Biochemist: Which surface of the target, a LytR/AlgR family response regulator from Blautia, does this nanobody cover?

Structural biologist: A helix near the C-terminus, the tail that follows it and a neighbouring patch. All the structures and binding effects here are computed, not measured, and may be mistaken.

Biochemist: The target sequence is: MDITYVENIGRNVRYNLQSGRKIEAGRRNGTFEEVVAPLADEKEFVQTHKSFFVNLKYIKSIRENHVLLDNGTEIPVAKRRKTELQNKYMAYTFGDEII

The starting nanobody, numbered sequentially along its chain, is: QVQLQESGGGLVQAGGSLRLSCTASGRTFMLPRNGWFRQAPGKDREFVAAINKNEGNADNAGSVKGRFTISRDNAKNTVYLQMNSLKPEDTAVYYCAAAERLEDGFLRNGRYWGQGTQVTVSS

Computed backbone of the complex, before any changes:
Amino acid sequence: MDITYVENIGRNVRYNLQSGRKIEAGRRNGTFEEVVAPLADEKEFVQTHKSFFVNLKYIKSIRENHVLLDNGTEIPVAKRRKTELQNKYMAYTFGDEII
Amino acid sequence: QVQLQESGGGLVQAGGSLRLSCTASGRTFMLPRNGWFRQAPGKDREFVAAINKNEGNADNAGSVKGRFTISRDNAKNTVYLQMNSLKPEDTAVYYCAAAERLEDGFLRNGRYWGQGTQVTVSS
Repeated sequence: MDITYVENIGRNVRYNLQSGRKIEAGRRNGTFEEVVAPLADEKEFVQTHKSFFVNLKYIKSIRENHVLLDNGTEIPVAKRRKTELQNKYMAYTFGDEII
Repeated sequence: QVQLQESGGGLVQAGGSLRLSCTASGRTFMLPRNGWFRQAPGKDREFVAAINKNEGNADNAGSVKGRFTISRDNAKNTVYLQMNSLKPEDTAVYYCAAAERLEDGFLRNGRYWGQGTQVTVSS
């Protein structure tokens, strides 16, 4: 299962797959952060915005107000989250592993 | 495989400038992604700047934006970090890194780091 990003839409959650398919989860139970927490433990994801949770593997570049995904999709980035996103993305990209 | 060697570090007064170089050997062309990181004593290594050959765009850490510029010279297999308006807080060991990214977004093979070059900024 190759999730590119997860989107919170009202009280619903949409999982966007690499294939282009979308899985509509039902009404979420808890906050968006709580729902996506199991994915966050897999260290490949980062929250870019209150409503968006993005797989680092599929980020092509970080722009001023959004990330550009490999498939051309643009995902918003909240200003207060940009530093953490940039650090995680670059650490992922270059394989920065602390001994 | 690829070996990266940093040069250009040293001691400089605050307000001064240095240019770091990172030369790749072991292949005749540069990897598509290049970056600089730094580590001050007692701190985690942090991102400084990166450049992607396909877009030509540079990304800079907020702390160095407007002062540092990353660039690349494909003919010389060299990446540069121009550091202007240096501050004592910029004192660190600077590492260059290179990475290969497949078109489908997977990061496999070809991630390399240099051994680092010391930059010391005195007041």

What does swapping the binder's asparagine 52 to phenylalanine do?

Structural biologist: It is predicted to strengthen binding. Asn52, in CDR2, has no stable partner, whereas the ring lies against the target's Met90 and Phe94, probably burying hydrophobic surface. Some contacts elsewhere go, including binder Arg33's hydrogen bond to target Tyr89. This variant becomes the current lead.

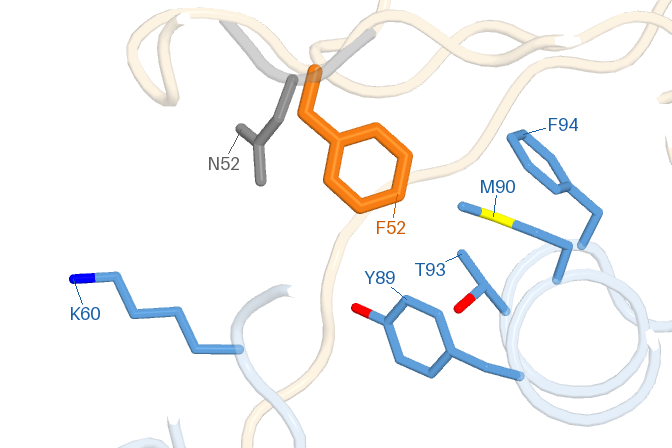
Asparagine 52 (gray) to phenylalanine (orange), with target Tyr89, Met90 and Phe94 in blue. In every panel, a dashed line is a polar contact in that particular model; some don't hold up in repeat predictions, and the text doesn't count them.

Biochemist: And alanine 99 to valine, in CDR3?

Structural biologist: Binding is predicted to weaken, so alanine stays. Both side chains touch target Phe94, and I infer that the branched one crowds an already snug spot.

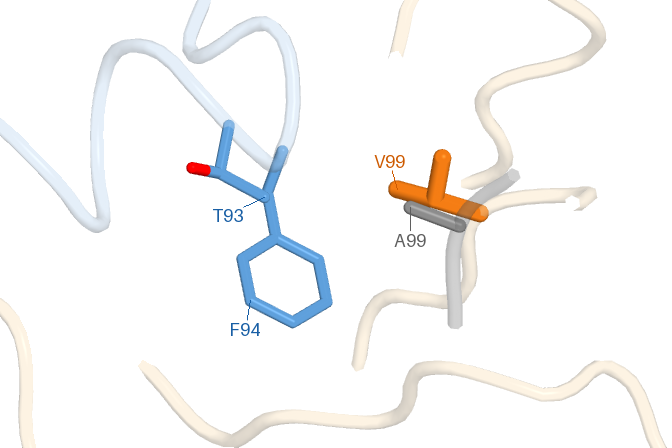
Alanine 99 to valine, beside target Thr93 and Phe94.

Biochemist: What about asparagine 34 to aspartate with phenylalanine 106 to tryptophan?

Structural biologist: The pair is predicted to weaken binding. Position 34, in CDR1, only grazes target Phe94 either way. In CDR3, Trp106 reaches target Lys57, Ile59, Tyr89, Tyr92 and Thr93, where Phe106 has no lasting contact, but binder Phe52 loses target Phe94. Either swap could be responsible.

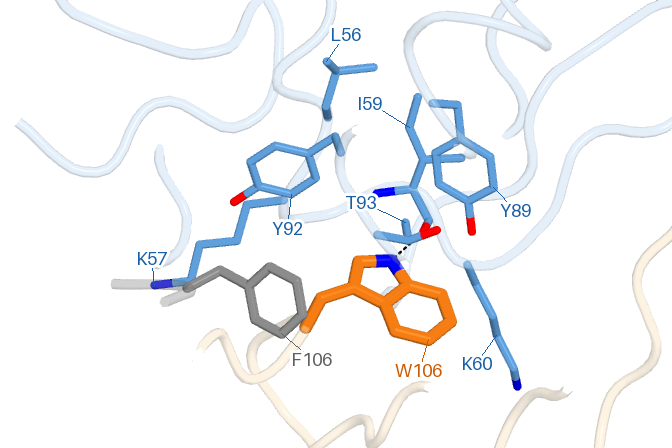
Phenylalanine 106 to tryptophan, the old binder overlaid on the new pose, near target Lys57, Ile59 and Tyr92.

Biochemist: Phenylalanine 106 to isoleucine, by itself?

Structural biologist: Predicted binding is about the same, and the current lead stands. Neither side chain settles against the target.

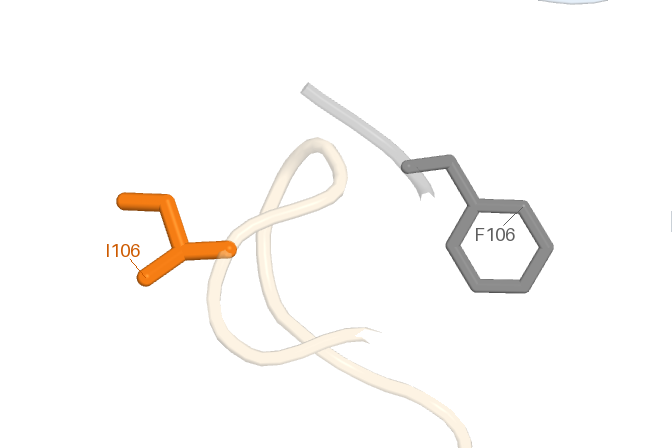
Phenylalanine 106 to isoleucine, the old binder overlaid on the new pose.

Biochemist: How does alanine 50 to glutamate fare?

Structural biologist: It is predicted to weaken binding greatly. Ala50, in CDR2, rests on target Met90, and with glutamate no reliable binding arrangement emerges. A likely reason is the cost of stripping water from a carboxylate against a nonpolar surface.

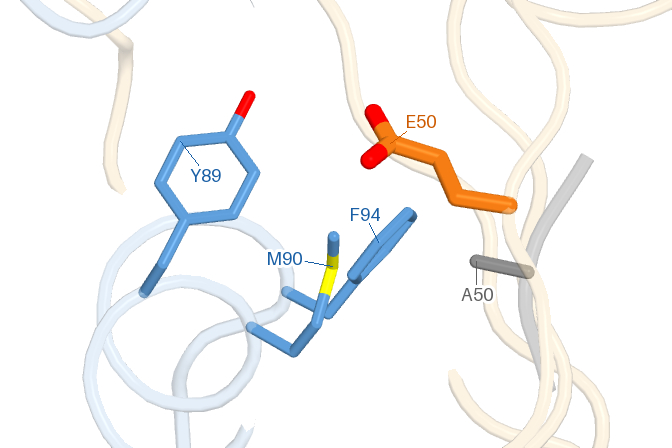
Alanine 50 to glutamate, with target Tyr89, Met90 and Phe94.

Biochemist: And glycine 35 to lysine, in CDR1?

Structural biologist: That swap is predicted to weaken binding sharply. Gly35 just brushes target Phe94, and the variant cannot be placed with confidence. There may be no room for a long, charged side chain.

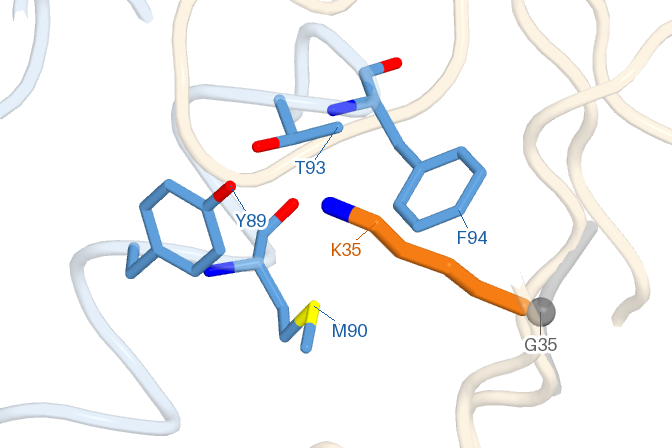
Glycine 35 to lysine, overlaid on the earlier pose, near target Met90 and Phe94.

Biochemist: What of arginine 33 to lysine plus asparagine 109 to arginine?

Structural biologist: Together they leave predicted binding essentially unchanged, so neither is kept here. Lysine preserves the positive charge in CDR1 and leans on target Phe94 as arginine does. Position 109, in CDR3, finds no consistent partner in either form.

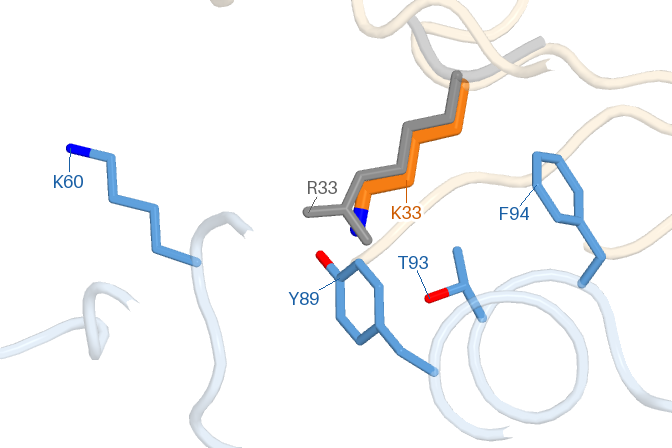
Arginine 33 to lysine, with target Tyr89, Thr93 and Phe94.

Biochemist: Alanine 97 to glycine?

Structural biologist: This is predicted to weaken binding. Ala97, at the base of CDR3, sets its methyl against target Phe94, which glycine hardly reaches. Binder Phe52 and Asp59 gain contacts elsewhere, but binder Arg33 leaves target Phe94 and Phe52 leaves target Met90. The methyl seems to help seat the helix.

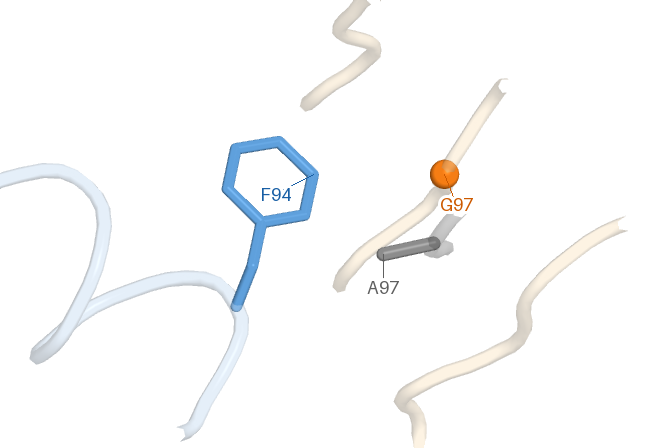
Alanine 97 to glycine, beside target Phe94.

Biochemist: How about glutamate 55 to asparagine with alanine 99 to isoleucine?

Structural biologist: The combination is predicted to weaken binding. Position 55, in CDR2, gives up a marginal contact with target Lys60. Ile99 touches target Thr93 as well as Phe94, while binder Phe52 loses Phe94. Crowding at 99 would fit the valine result, though this variant doesn't separate the swaps.

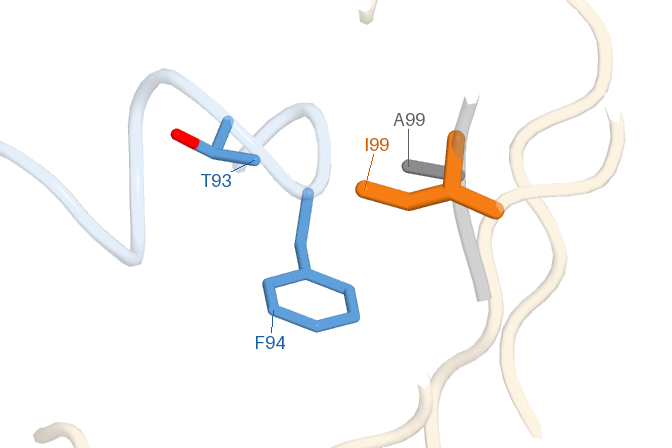
Alanine 99 to isoleucine, beside target Thr93 and Phe94.

Biochemist: And phenylalanine 106 to tyrosine?

Structural biologist: No real change in binding is predicted. Neither ring holds on to the target, and although binder Asp59 gains a hydrogen bond to target Gln86, the current lead stays.

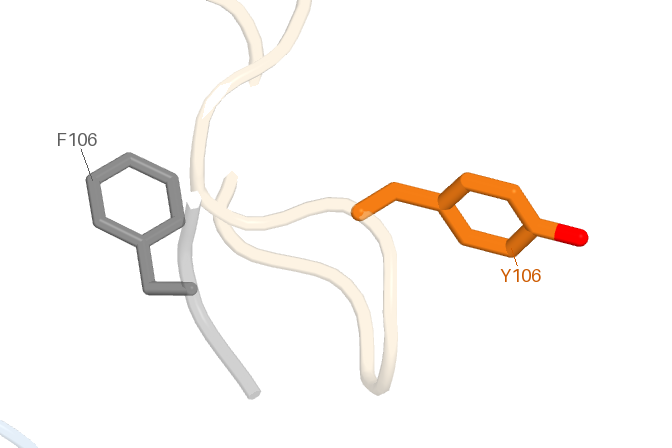
Phenylalanine 106 to tyrosine, the old binder overlaid on the new pose.

Biochemist: What does glutamate 55 to serine do?

Structural biologist: Predicted binding holds about level, and glutamate is retained. Serine loses the glancing contact with target Lys60, which apparently contributes little.

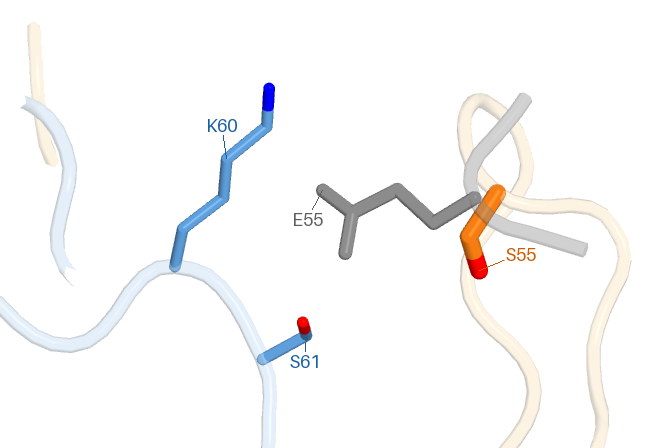
Glutamate 55 to serine, near target Lys60 and Ser61.

Biochemist: Glycine 35 to aspartate?

Structural biologist: It is predicted to weaken binding severely. Glycine's light touch on target Phe94 gives way to a complex too uncertain to interpret. Since both charge signs fare badly, the trouble is probably bulk or charge of any kind beside that ring.

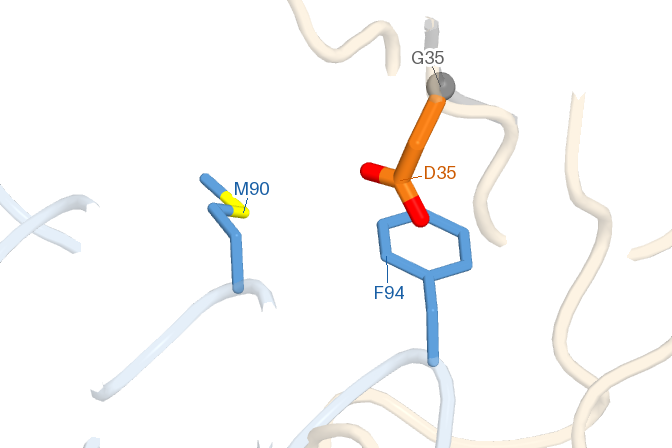
Glycine 35 to aspartate, overlaid on the earlier pose, near target Met90 and Phe94.

Biochemist: What about arginine 33 to leucine with alanine 99 to isoleucine?

Structural biologist: Binding is predicted to weaken greatly. Both original residues lie against target Phe94, and the variant has no dependable placement. Altering two of that ring's neighbours may spoil its pocket, but I can't apportion the effect.

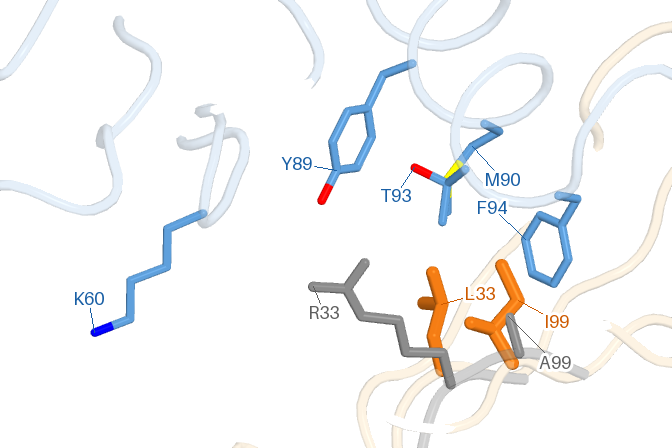
Arginine 33 to leucine and alanine 99 to isoleucine, with target Tyr89, Thr93 and Phe94.

Biochemist: And arginine 33 to lysine with alanine 50 to valine?

Structural biologist: These are predicted to strengthen binding, and both join Phe52 in the current lead. Position 33 trades its contact with target Phe94 for a hydrogen bond to target Tyr89. Val50 keeps alanine's contact with target Met90 and adds Phe94. Binder Phe52 moves off those two onto target Ser61 and Ile62, and binder Glu55 forms a salt bridge with target Lys60. Valine plausibly fills the hydrophobic patch and frees the ring, but neither swap appears alone, so the credit belongs to the pair.

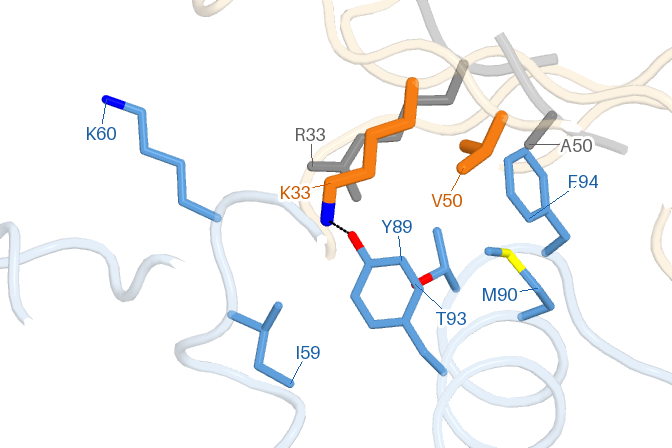
Arginine 33 to lysine and alanine 50 to valine, with target Tyr89, Met90 and Phe94.

Biochemist: What happens with phenylalanine 52 to serine?

Structural biologist: That is predicted to weaken binding substantially. The ring spans target Ser61, Ile62 and Tyr89, while small, polar serine engages none of them. A new hydrogen bond from binder Lys33 to the backbone of target Lys60 apparently cannot compensate.

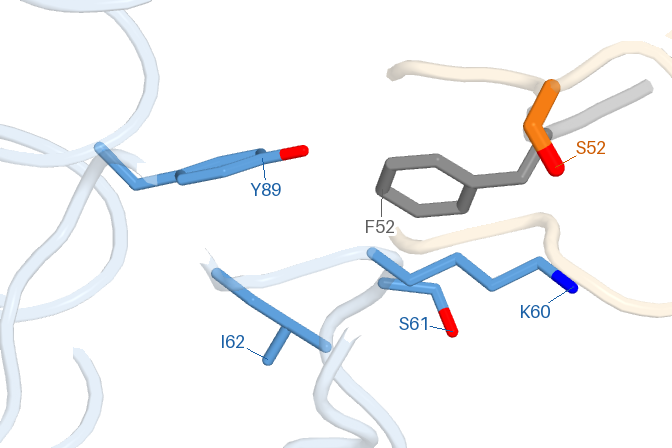
Phenylalanine 52 to serine, with target Ser61, Ile62 and Tyr89.

Biochemist: Alanine 97 to tyrosine, together with arginine 108 to serine?

Structural biologist: The two CDR3 swaps are predicted to weaken binding by a wide margin. Ala97 sits against target Phe94, Arg108 only skims target Glu97, and the variant yields no trustworthy complex. I suspect tyrosine is too large, although its effect isn't isolated.

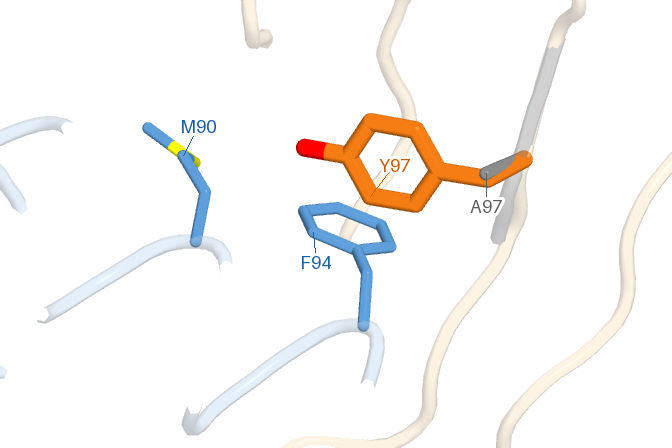
Alanine 97 to tyrosine, overlaid on the earlier pose, near target Met90 and Phe94.

Biochemist: How about glutamate 103 to proline?

Structural biologist: Proline is predicted to strengthen binding, and it enters the current lead. Neither residue makes a lasting target contact, so direct contacts don't explain this. Proline may restrict CDR3 to a favorable shape: binder Arg101 and Asn109 gain hydrogen bonds to the backbones of target Ile59 and Tyr92, respectively, though binder Glu55 loses its salt bridge to target Lys60.

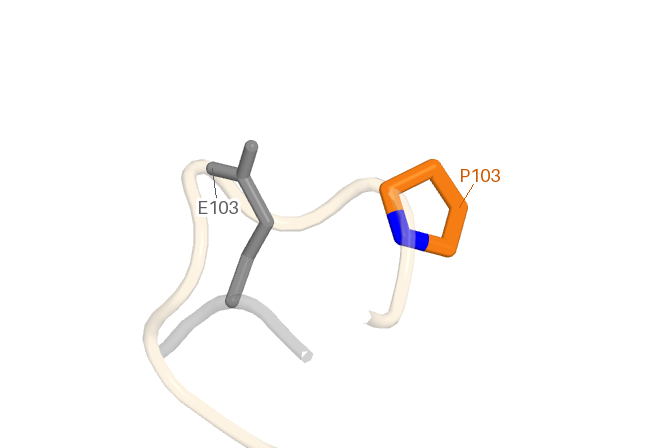
Glutamate 103 to proline, the old binder overlaid on the new pose.

Biochemist: And phenylalanine 52 to leucine?

Structural biologist: It is predicted to weaken binding greatly. Phenylalanine covers target Ser61, Ile62 and Tyr89, whereas the leucine variant finds no convincing fit. Hydrophobicity alone seems insufficient, and the ring's reach or flat face may matter.

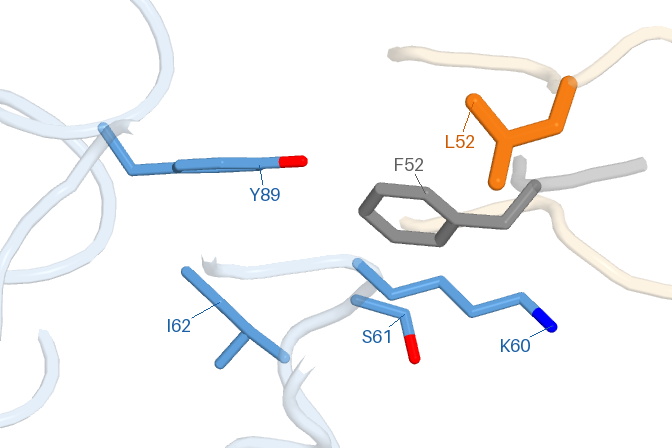
Phenylalanine 52 to leucine, with target Ser61, Ile62 and Tyr89.

Biochemist: Which design comes out best overall?

Structural biologist: The one carrying Lys33, Val50, Phe52 and Pro103. It is predicted to bind far more strongly than the start, with a confidently modelled interface. Its sequence is: QVQLQESGGGLVQAGGSLRLSCTASGRTFMLPKNGWFRQAPGKDREFVAVIFKNEGNADNAGSVKGRFTISRDNAKNTVYLQMNSLKPEDTAVYYCAAAERLPDGFLRNGRYWGQGTQVTVSS

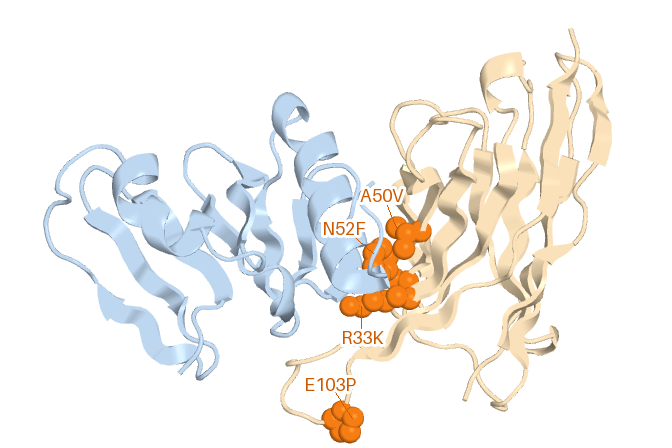
The final complex, with the target pale blue, the binder pale orange and the changed side chains as orange spheres.

Biochemist: So what does this target want from a binder?

Structural biologist: The predictions favor a close, nonpolar fit around the target's Met90 and Phe94, supplied by the binder's framework residues Phe37, Phe47 and Trp113 along with Val50, Ala97 and Ala99. They also favor phenylalanine at binder position 52, against target Ser61, Ile62 and Tyr89.

Polar contacts surround that core. Binder Lys33 hydrogen-bonds to target Tyr89, while binder Glu55, Asp59 and Arg101 form salt bridges with target Arg63, Lys82 and Asp70, respectively. The binder's Arg101, Asn109, Arg111 and Trp113 hold the target's backbone, perhaps helped by proline at 103.

Biochemist: And what should a designer avoid?

Structural biologist: The predictions disfavor charge at binder positions 35 and 50, branched side chains at 99, and serine or leucine at 52. Glycine suits 35, and alanine suits 97 and 99. Positions 55 and 106 tolerate some swaps without benefit, and extra contacts alone do not guarantee stronger predicted binding.